# Design review: a minibinder against a bacterial L,D-transpeptidase

The target is an L,D-transpeptidase from Pseudomonadota, possibly a single domain of the full protein.

Target sequence: MSGKRVNSIKIKLSEQCLSLFDEDNKLLHQYPVSTSKYGAGNENGSKKTPLGLHRIKDKLGGAMPVNEVFIGRVPHGDLNECKARNVDLPDDVIMSRIMWLEGMEPGRNKGGYVDTYQRYIYIHGTNHEESIGTASSIGCIRMCNQDVVELFRLVEPGSEVLIEE

The site lies mostly on strands and adjoining loops. It mixes hydrophobic side chains, including L60, F70, I71, V74 and P75, with charged residues and accessible backbone groups.

Starting design, an 80-residue helical minibinder: QEFADLSLEEQLDYARRMREWYQKPLDNQGPPGDEPAEKSLQEITAIIERFLGGESLDALSEDERKQLQRAWALYDGYMR

Co-folded model of the target and the binder:
């Protein structure tokens, strides 16, 4: 960071890219992401990536190793330990860090049947880093594990996240 | 710092708070793979309840102690 604080985050679904901006709206960093293969949508259960203004509400996993596996919000150790213990792992594993998003636009992405937080939409790491850059998730915003660790260090609860097509 | 290094009073206080935190209800439209997440939450909750019910850390298996340690590390890191 060239001495500038991250002020906002923009995710462009058409580009599969997450961009960080400072207080003067100057680009600081960009990261490839993977968002929903089903496209954009705000309805609960749609498996689509929600649009609109959000904020980071919760940050989880900062005290854990970079390769930590999460099932739900529960840490299970690194991926190799999980495999050695025959943990029942989903095909797409949540890893590393979780930044849990909350919608900021009532009726669009907050409340009722369009609630990003209640849909458990995260920015998180993955065991499928080879798929990053292609829309291949079922709702969340996935990142390479080292990228998500870097992002986690740069942002705070309350950081704004705008998700656009 | 490890959970086992805390005083018993601190361990019990954390365990009560973790029980509440991990037991937050999931709505009907939770994340993909809800069954694995639900099972995972049940497993850690069971360990926490056994500890609060009077089992010592030594009475837990090594795997259970590691699970409790990881769950505590996540919770403590989140609350800081």
């Amino acid at each position: 960071m060239s001495g500038k604080r991250v002020n906002s985050i923009k995710i462009k679904l058409s580009e599969q890219c997450l961009s960080l901006f400072d207080e003067d709206n100057k680009l600081l960093h960009q990261y490839p992401v993977s968002t929903s293969k089903y496209g954009a949508g705000n309805e609960n259960g749609s498996k689509k990536t929600p649009l609109g203004l959000h904020r980071i509400k919760d940050k989880l996993g900062g005290a854990m190793p970079v390769n930590e596996v999460f099932i739900g919000r529960v840490p299970h150790g690194d991926l190799n330990e999980c495999k050695a213990r025959n943990v029942d792992l989903p095909d797409d594993v949540i890893m590393s860090r979780i930044m849990w998003l909350e919608g900021m636009e009532p009726g669009r992405n907050k409340g009722g049947y369009v609630d990003t937080y209640q849909r458990y939409i995260y920015i998180h790491g993955t065991n499928h880093e080879e798929s990053i850059g292609t829309a291949s998730s079922i709702g969340c915003i996935r990142m390479c594990n080292q990228d998500v660790v870097e992002l986690f260090r740069l942002v705070e609860p309350g950081s704004e996240v705008l998700i656009e097509e | 710092q490890e959970f086992a290094d805390l005083s018993l009073e601190e361990q019990l206080d954390y365990a009560r708070r973790m029980r509440e935190w991990y037991q937050k209800p999931l709505d009907n439209q939770g994340p993909p793979g809800d069954e694995p997440a639900e099972k995972s939450l049940q497993e850690i909750t069971a360990i926490i309840e056994r500890f609060l019910g009077g089992e010592s850390l030594d009475a837990l298996s090594e795997d259970e102690r590691k699970q409790l340690q990881r769950a505590w590390a996540l919770y403590d890191g989140y609350m800081r």

All structures and binding effects described here come from computation, and none has been measured.

At the start, binder helix 1 places W21 on target L60, Y22 on target V74 and L26 on target Y120. In helix 2, binder S40 meets target I71 and H76, while binder L41 and I44 cover target V74. Helix 3 contributes binder R70, L74 and Y78. Each candidate carries substitutions in the binder and is compared with the template, meaning the best design so far.

## The helix 1 region and the end of helix 3

On a first pass, Q29H/T45I is predicted to help binding. Binder Q29, in the loop after helix 1, rests against target N44, whereas H29 has no steady partner. Position 45, in helix 2, has none before or after, and binder L26 loses its contact with target Y120. The contacts do not explain the gain. This candidate becomes the template.

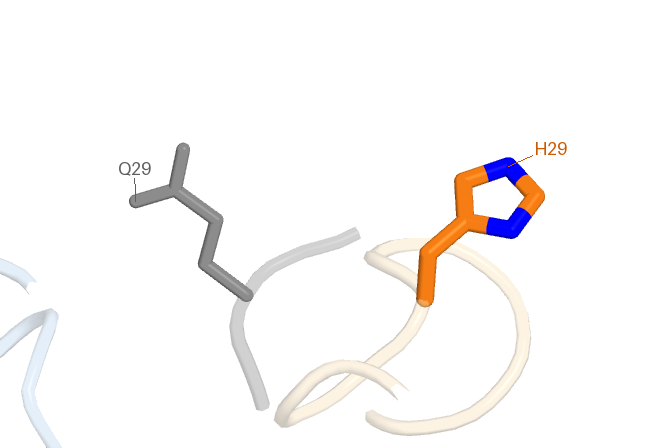
Q29H, with the old binder laid onto the new pose and no target residue close enough to draw; close-ups show old side chains in gray, new ones in orange and target residues in blue. Only one of the repeated predictions is pictured each time, with dashes for its possible hydrogen bonds; a bond that most other predictions lack is treated as absent in the text.

With P25Q/G77D, the predicted affinity for the target rises. In helix 1, binder P25 only grazes target R73, while Q25 hydrogen-bonds to it. In helix 3, binder G77 has no steady contact, while D77 lies against target G62 and A63 and hydrogen-bonds to the G62 backbone. Binder N28 also gains hydrogen bonds to target R73 and Y120, although binder R70 and L74 leave target M64. Both substitutions put a polar side chain within reach of a partner, so either could account for the gain. Both are carried forward.

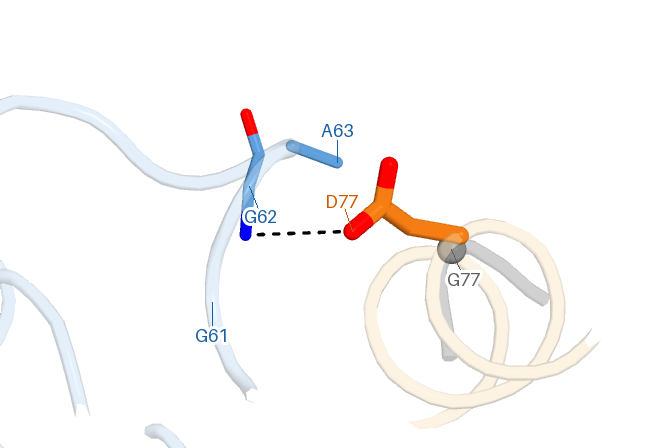
G77D beside target G61, G62 and A63.

The complex bearing L74K/D77K is predicted to be far looser than the template's. No reliable pose emerges, so only the old contacts offer guidance. Binder L74 sits on target L60, F70 and P75, where a lysine would probably pay heavily to bury its charge. The second lysine replaces the aspartate at target G62 and A63 and may add to the cost. The template stays.

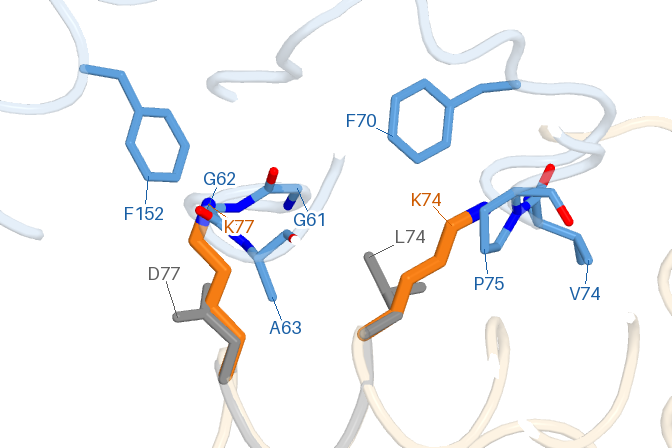
L74K/D77K laid onto the template's pose, with target G61, G62, A63, F70, V74, P75 and F152.

## Helix 2 and the target strand beneath it

I44V/A71S looks binding-neutral in the model. Valine, one carbon smaller than isoleucine, still packs against target V74. Binder position 71 remains marginal, brushing target P75 as alanine and both V74 and P75 as serine. Binder Q67 and R70 gain hydrogen bonds to the target P75 backbone without a net benefit, and neither substitution is kept.

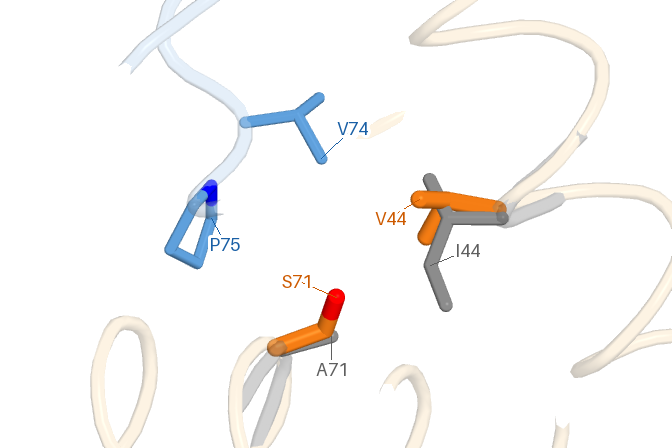
I44V/A71S with target V74 and P75.

With H29L/I44R, computed affinity falls. Binder L29 skims target R73 and Y120, as the histidine does. Binder R44 keeps the contact with target V74 and adds a hydrogen bond to the target P75 backbone. Elsewhere, binder R70 gains salt bridges to target E68 and E81, and binder N28 trades its earlier hydrogen bonds for one from its backbone to target Y120. A charge beside a hydrophobic patch may cost more than these bonds return, though H29L could contribute too. The candidate is set aside.

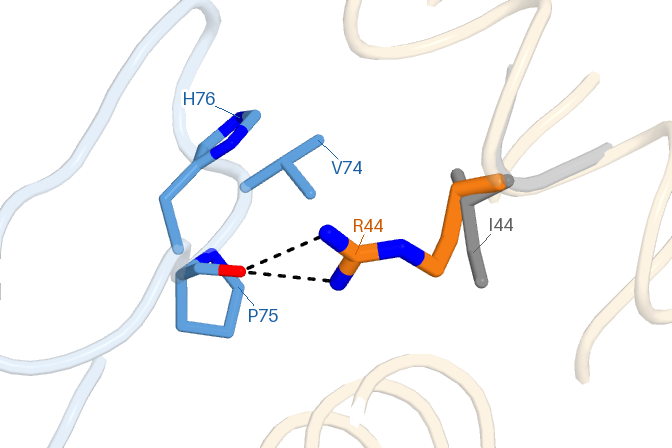
I44R with target V74, P75 and H76.

The complex with G30V/S40A is expected to be tighter than the template's. Binder S40 hydrogen-bonds to target H76 and the I71 backbone; alanine gives up those bonds and packs on both target I71 and V74. A small nonpolar group may suit this surface better than a hydroxyl, which must shed water to bind.

In the loop, binder V30 keeps glycine's backbone hydrogen bond to target Y120 and may restrict flexibility. Binder H29 now rests on target W100 and bonds through its backbone to target R73, while binder N28 loses its hydrogen bonds to the target and binder Y22 leaves target V74. The effects cannot be separated, and both substitutions enter the template.

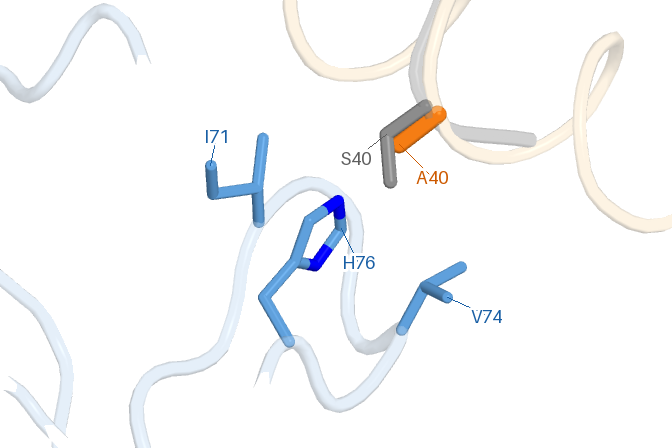
S40A with target I71, V74 and H76.

## The face of helix 3

I44V/D77S appears to make no difference to predicted binding. Binder V44 again holds target V74. Binder S77 touches target A63 but lacks aspartate's packing and hydrogen bond at target G62, and binder R70 regains target M64. That hydrogen bond therefore seems dispensable, at least in this pairing. The template is unchanged.

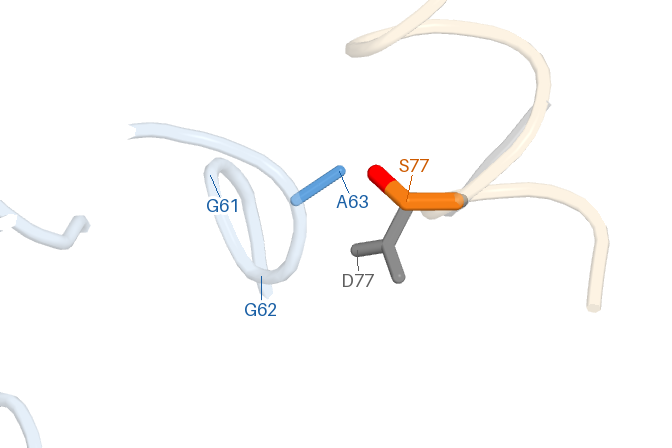
D77S beside target G61, G62 and A63.

With H29I/R70H, modelled affinity falls sharply. Binder I29 loses histidine's contacts with target R73 and W100 and only grazes target Y120. Binder R70 lies along target P75, H76 and G77, close to the like charge of target R85. Histidine there gives up target H76 but adds target M64 and E68, hydrogen-bonding to the latter, and binder L74 also reaches M64. The lost loop contacts are a plausible cause, but so is removal of the long arginine side chain. Neither substitution is kept.

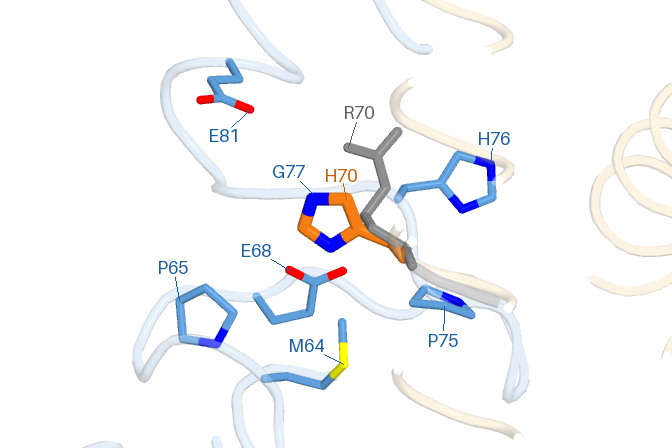
R70H among target M64, P65, E68, P75, H76, G77 and E81.

The complex bearing P36K/D77E is predicted to be about as tight as the template's. Binder P36, in helix 2, hardly reaches target I71, whereas lysine extends to target D88, L89 and P90 and forms a salt bridge with D88. Binder E77 reproduces the aspartate's contacts. The salt bridge may be worth little because water competes for charges at an interface's edge. The template stands.

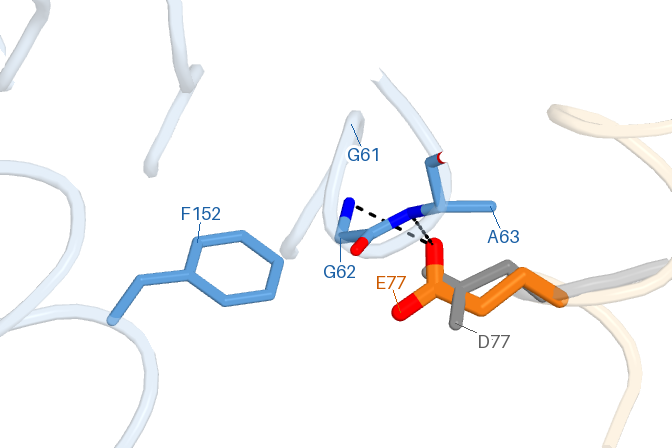
D77E with target G61, G62, A63 and F152.

I44Y/L74W is computed to hurt binding badly. Binder Y44 retains target V74 and adds packing and a hydrogen bond at target P75. Binder W74 keeps target L60 and P75 but exchanges target F70 for R73. Although binder R70 gains a salt bridge to target E81, binder W21, Q25 and H29 lose target L60, R73 and W100, respectively. The larger rings probably prop helix 1 and its loop away from the surface. The candidate is dropped.

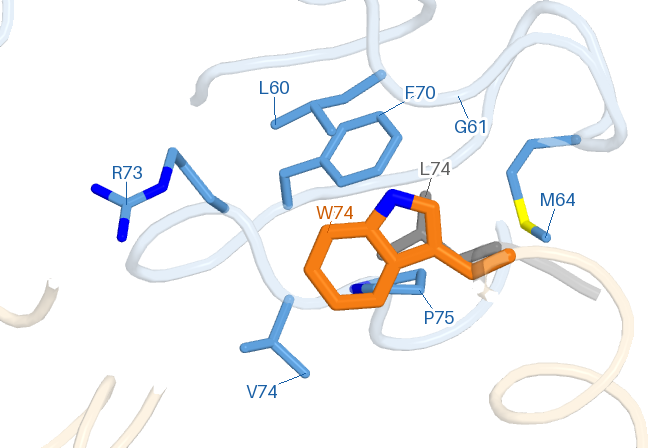
L74W among target L60, G61, M64, F70, R73, V74 and P75.

With Q23R/D77N, predicted affinity stays about where it was. Binder position 23, in helix 1, has no lasting target contact as either residue. Binder N77 preserves the packing on target G62 and A63 and the hydrogen bond to the G62 backbone, suggesting that a negative charge is unnecessary here. The template keeps Q23 and D77.

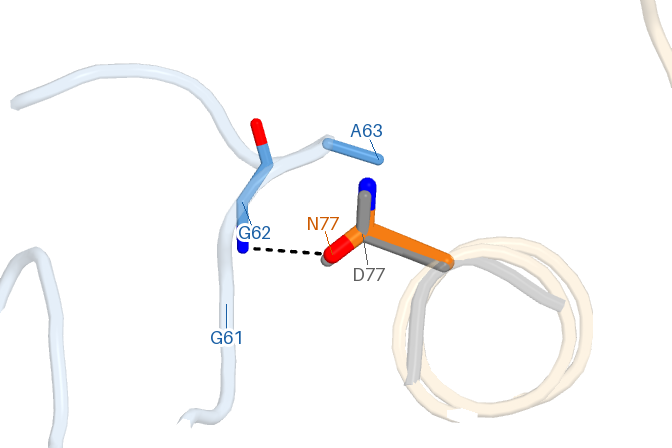
D77N beside target G61, G62 and A63.

## The rim of the interface

The modelled complex with P36L/D63F is about as stable as the template's. Binder L36 reaches target D88 and P90, which proline does not, and binder F63 turns a glancing contact between helix 3 and target R85 into packing. Binder Y22 returns to target V74, and binder R70 forms salt bridges with target E68 and E81. The contacts do not explain why these additions bring no gain, and the candidate is not adopted.

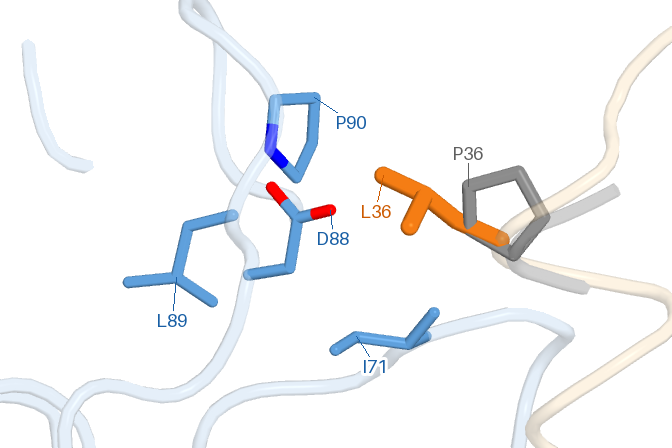
P36L with target I71, D88, L89 and P90.

N28F/P36L comes out binding-neutral in the prediction. At the end of helix 1, binder F28 only brushes target Y120, just as asparagine does, so the ring apparently finds little surface to cover. Binder L36 touches target D88. The template is retained.

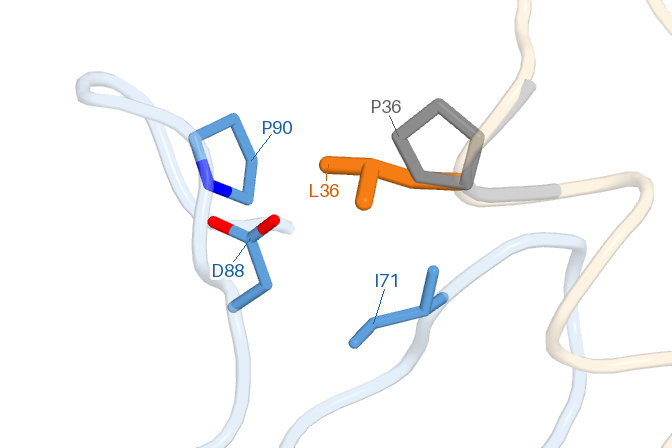
P36L with target I71, D88 and P90.

With A37V/A73I, computed affinity holds level. Both larger side chains firm up light contacts: binder V37 in helix 2 with target I71 and G72, and binder I73 in helix 3 with target A63 and M64. Binder R70 also gains target M64, but binder I44 loses target V74. Packing gained at the rim may be offset at the centre. Neither substitution goes forward.

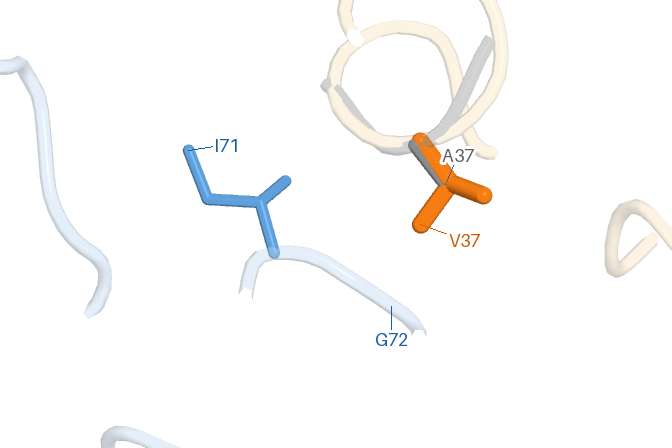
A37V beside target I71 and G72.

The complex bearing H29F/P36L is expected to be much like the template's in strength. Binder F29 keeps the backbone hydrogen bond to target R73 and the packing on target W100, and adds target Y117. Binder L36 again meets target D88 and P90. Phenylalanine seems able to stand in for histidine, perhaps because both present a flat ring to the tryptophan. The template stays as it is.

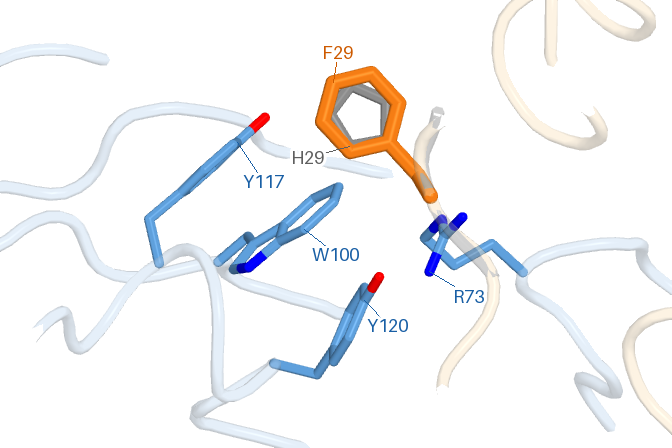
H29F with target R73, W100, Y117 and Y120.

## The strands around target V74 and L60

L41F/I44W is predicted to weaken binding greatly. In the template, binder L41 and I44 both press on target V74; the candidate has no dependable pose from which to read new contacts. Two bulky rings probably cannot fit around the same valine, though either alone might be responsible. Both substitutions are discarded.

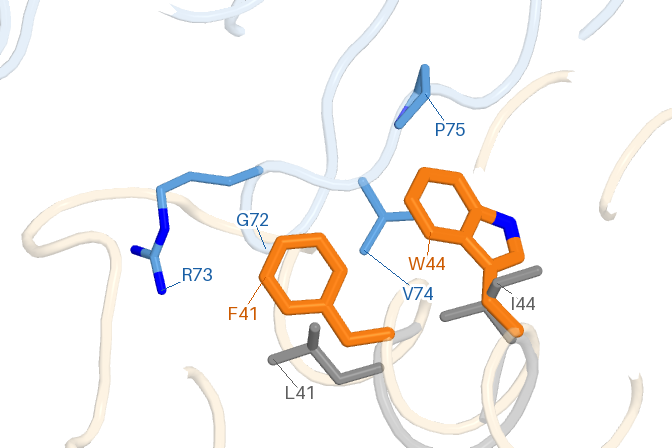
L41F/I44W laid onto the template's pose, with target G72, R73, V74 and P75.

With P36L/Y78H, predicted affinity is essentially unchanged. Binder Y78, in helix 3, lies on target D58 and L60 and hydrogen-bonds to D58. Histidine keeps target L60 and bonds to the target K59 backbone instead, plausibly an even exchange. Binder L36 contacts target D88. The candidate does not replace the template.

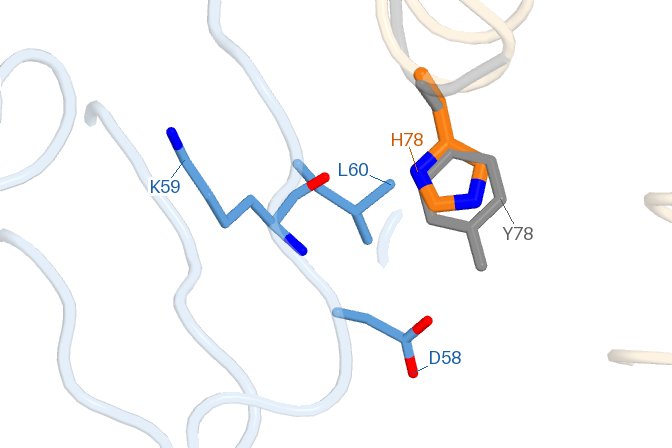
Y78H with target D58, K59 and L60.

## The interface as a whole

The best design is the template reached with G30V/S40A. It carries P25Q/Q29H/G30V/S40A/T45I/G77D, has a confidently modelled interface and is predicted to bind far better than the starting design.

Its sequence: QEFADLSLEEQLDYARRMREWYQKQLDNHVPPGDEPAEKALQEIIAIIERFLGGESLDALSEDERKQLQRAWALYDDYMR

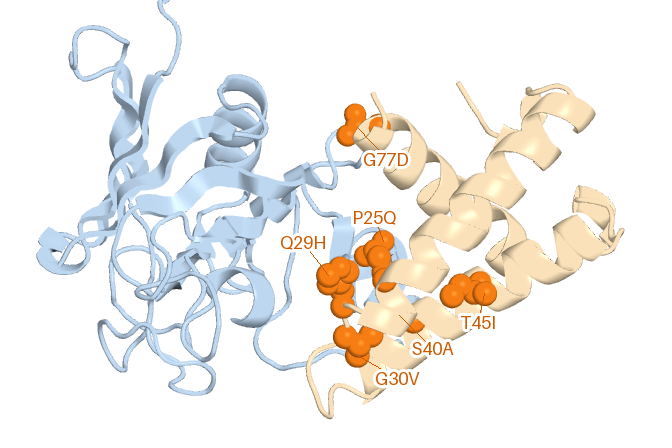
The final complex, with the target in pale blue, the binder in pale orange and side chains that differ from the start as orange spheres.

The predictions favor a hydrophobic centre built mainly from modestly sized side chains. Binder A40, L41 and I44 cover target V74, with A40 also on target I71. Binder L74 covers target L60, F70 and P75, and binder W21 and Y78 join it on L60. Valine is tolerated at binder position 44, as is histidine at 78.

Around this centre, the predictions favor binder Q25 as a hydrogen-bond partner for target R73, a ring at binder position 29 against target W100, and binder V30 and P31 at target Y120. Binder R70 is best left along target P75 to G77. Binder position 77, facing target G62 and A63, accepts aspartate, glutamate, asparagine or serine. Because substitutions come in pairs, each of these single-position preferences is an inference.

Extra rim contacts from binder positions 36, 37, 63 and 73 bring no predicted gain. The changes to avoid are H29I together with R70H, positive charge at binder positions 44 or 74, and large aromatic side chains at 41, 44 or 74. Every candidate carrying one of these is predicted to bind more weakly, even where it gains hydrogen bonds or salt bridges.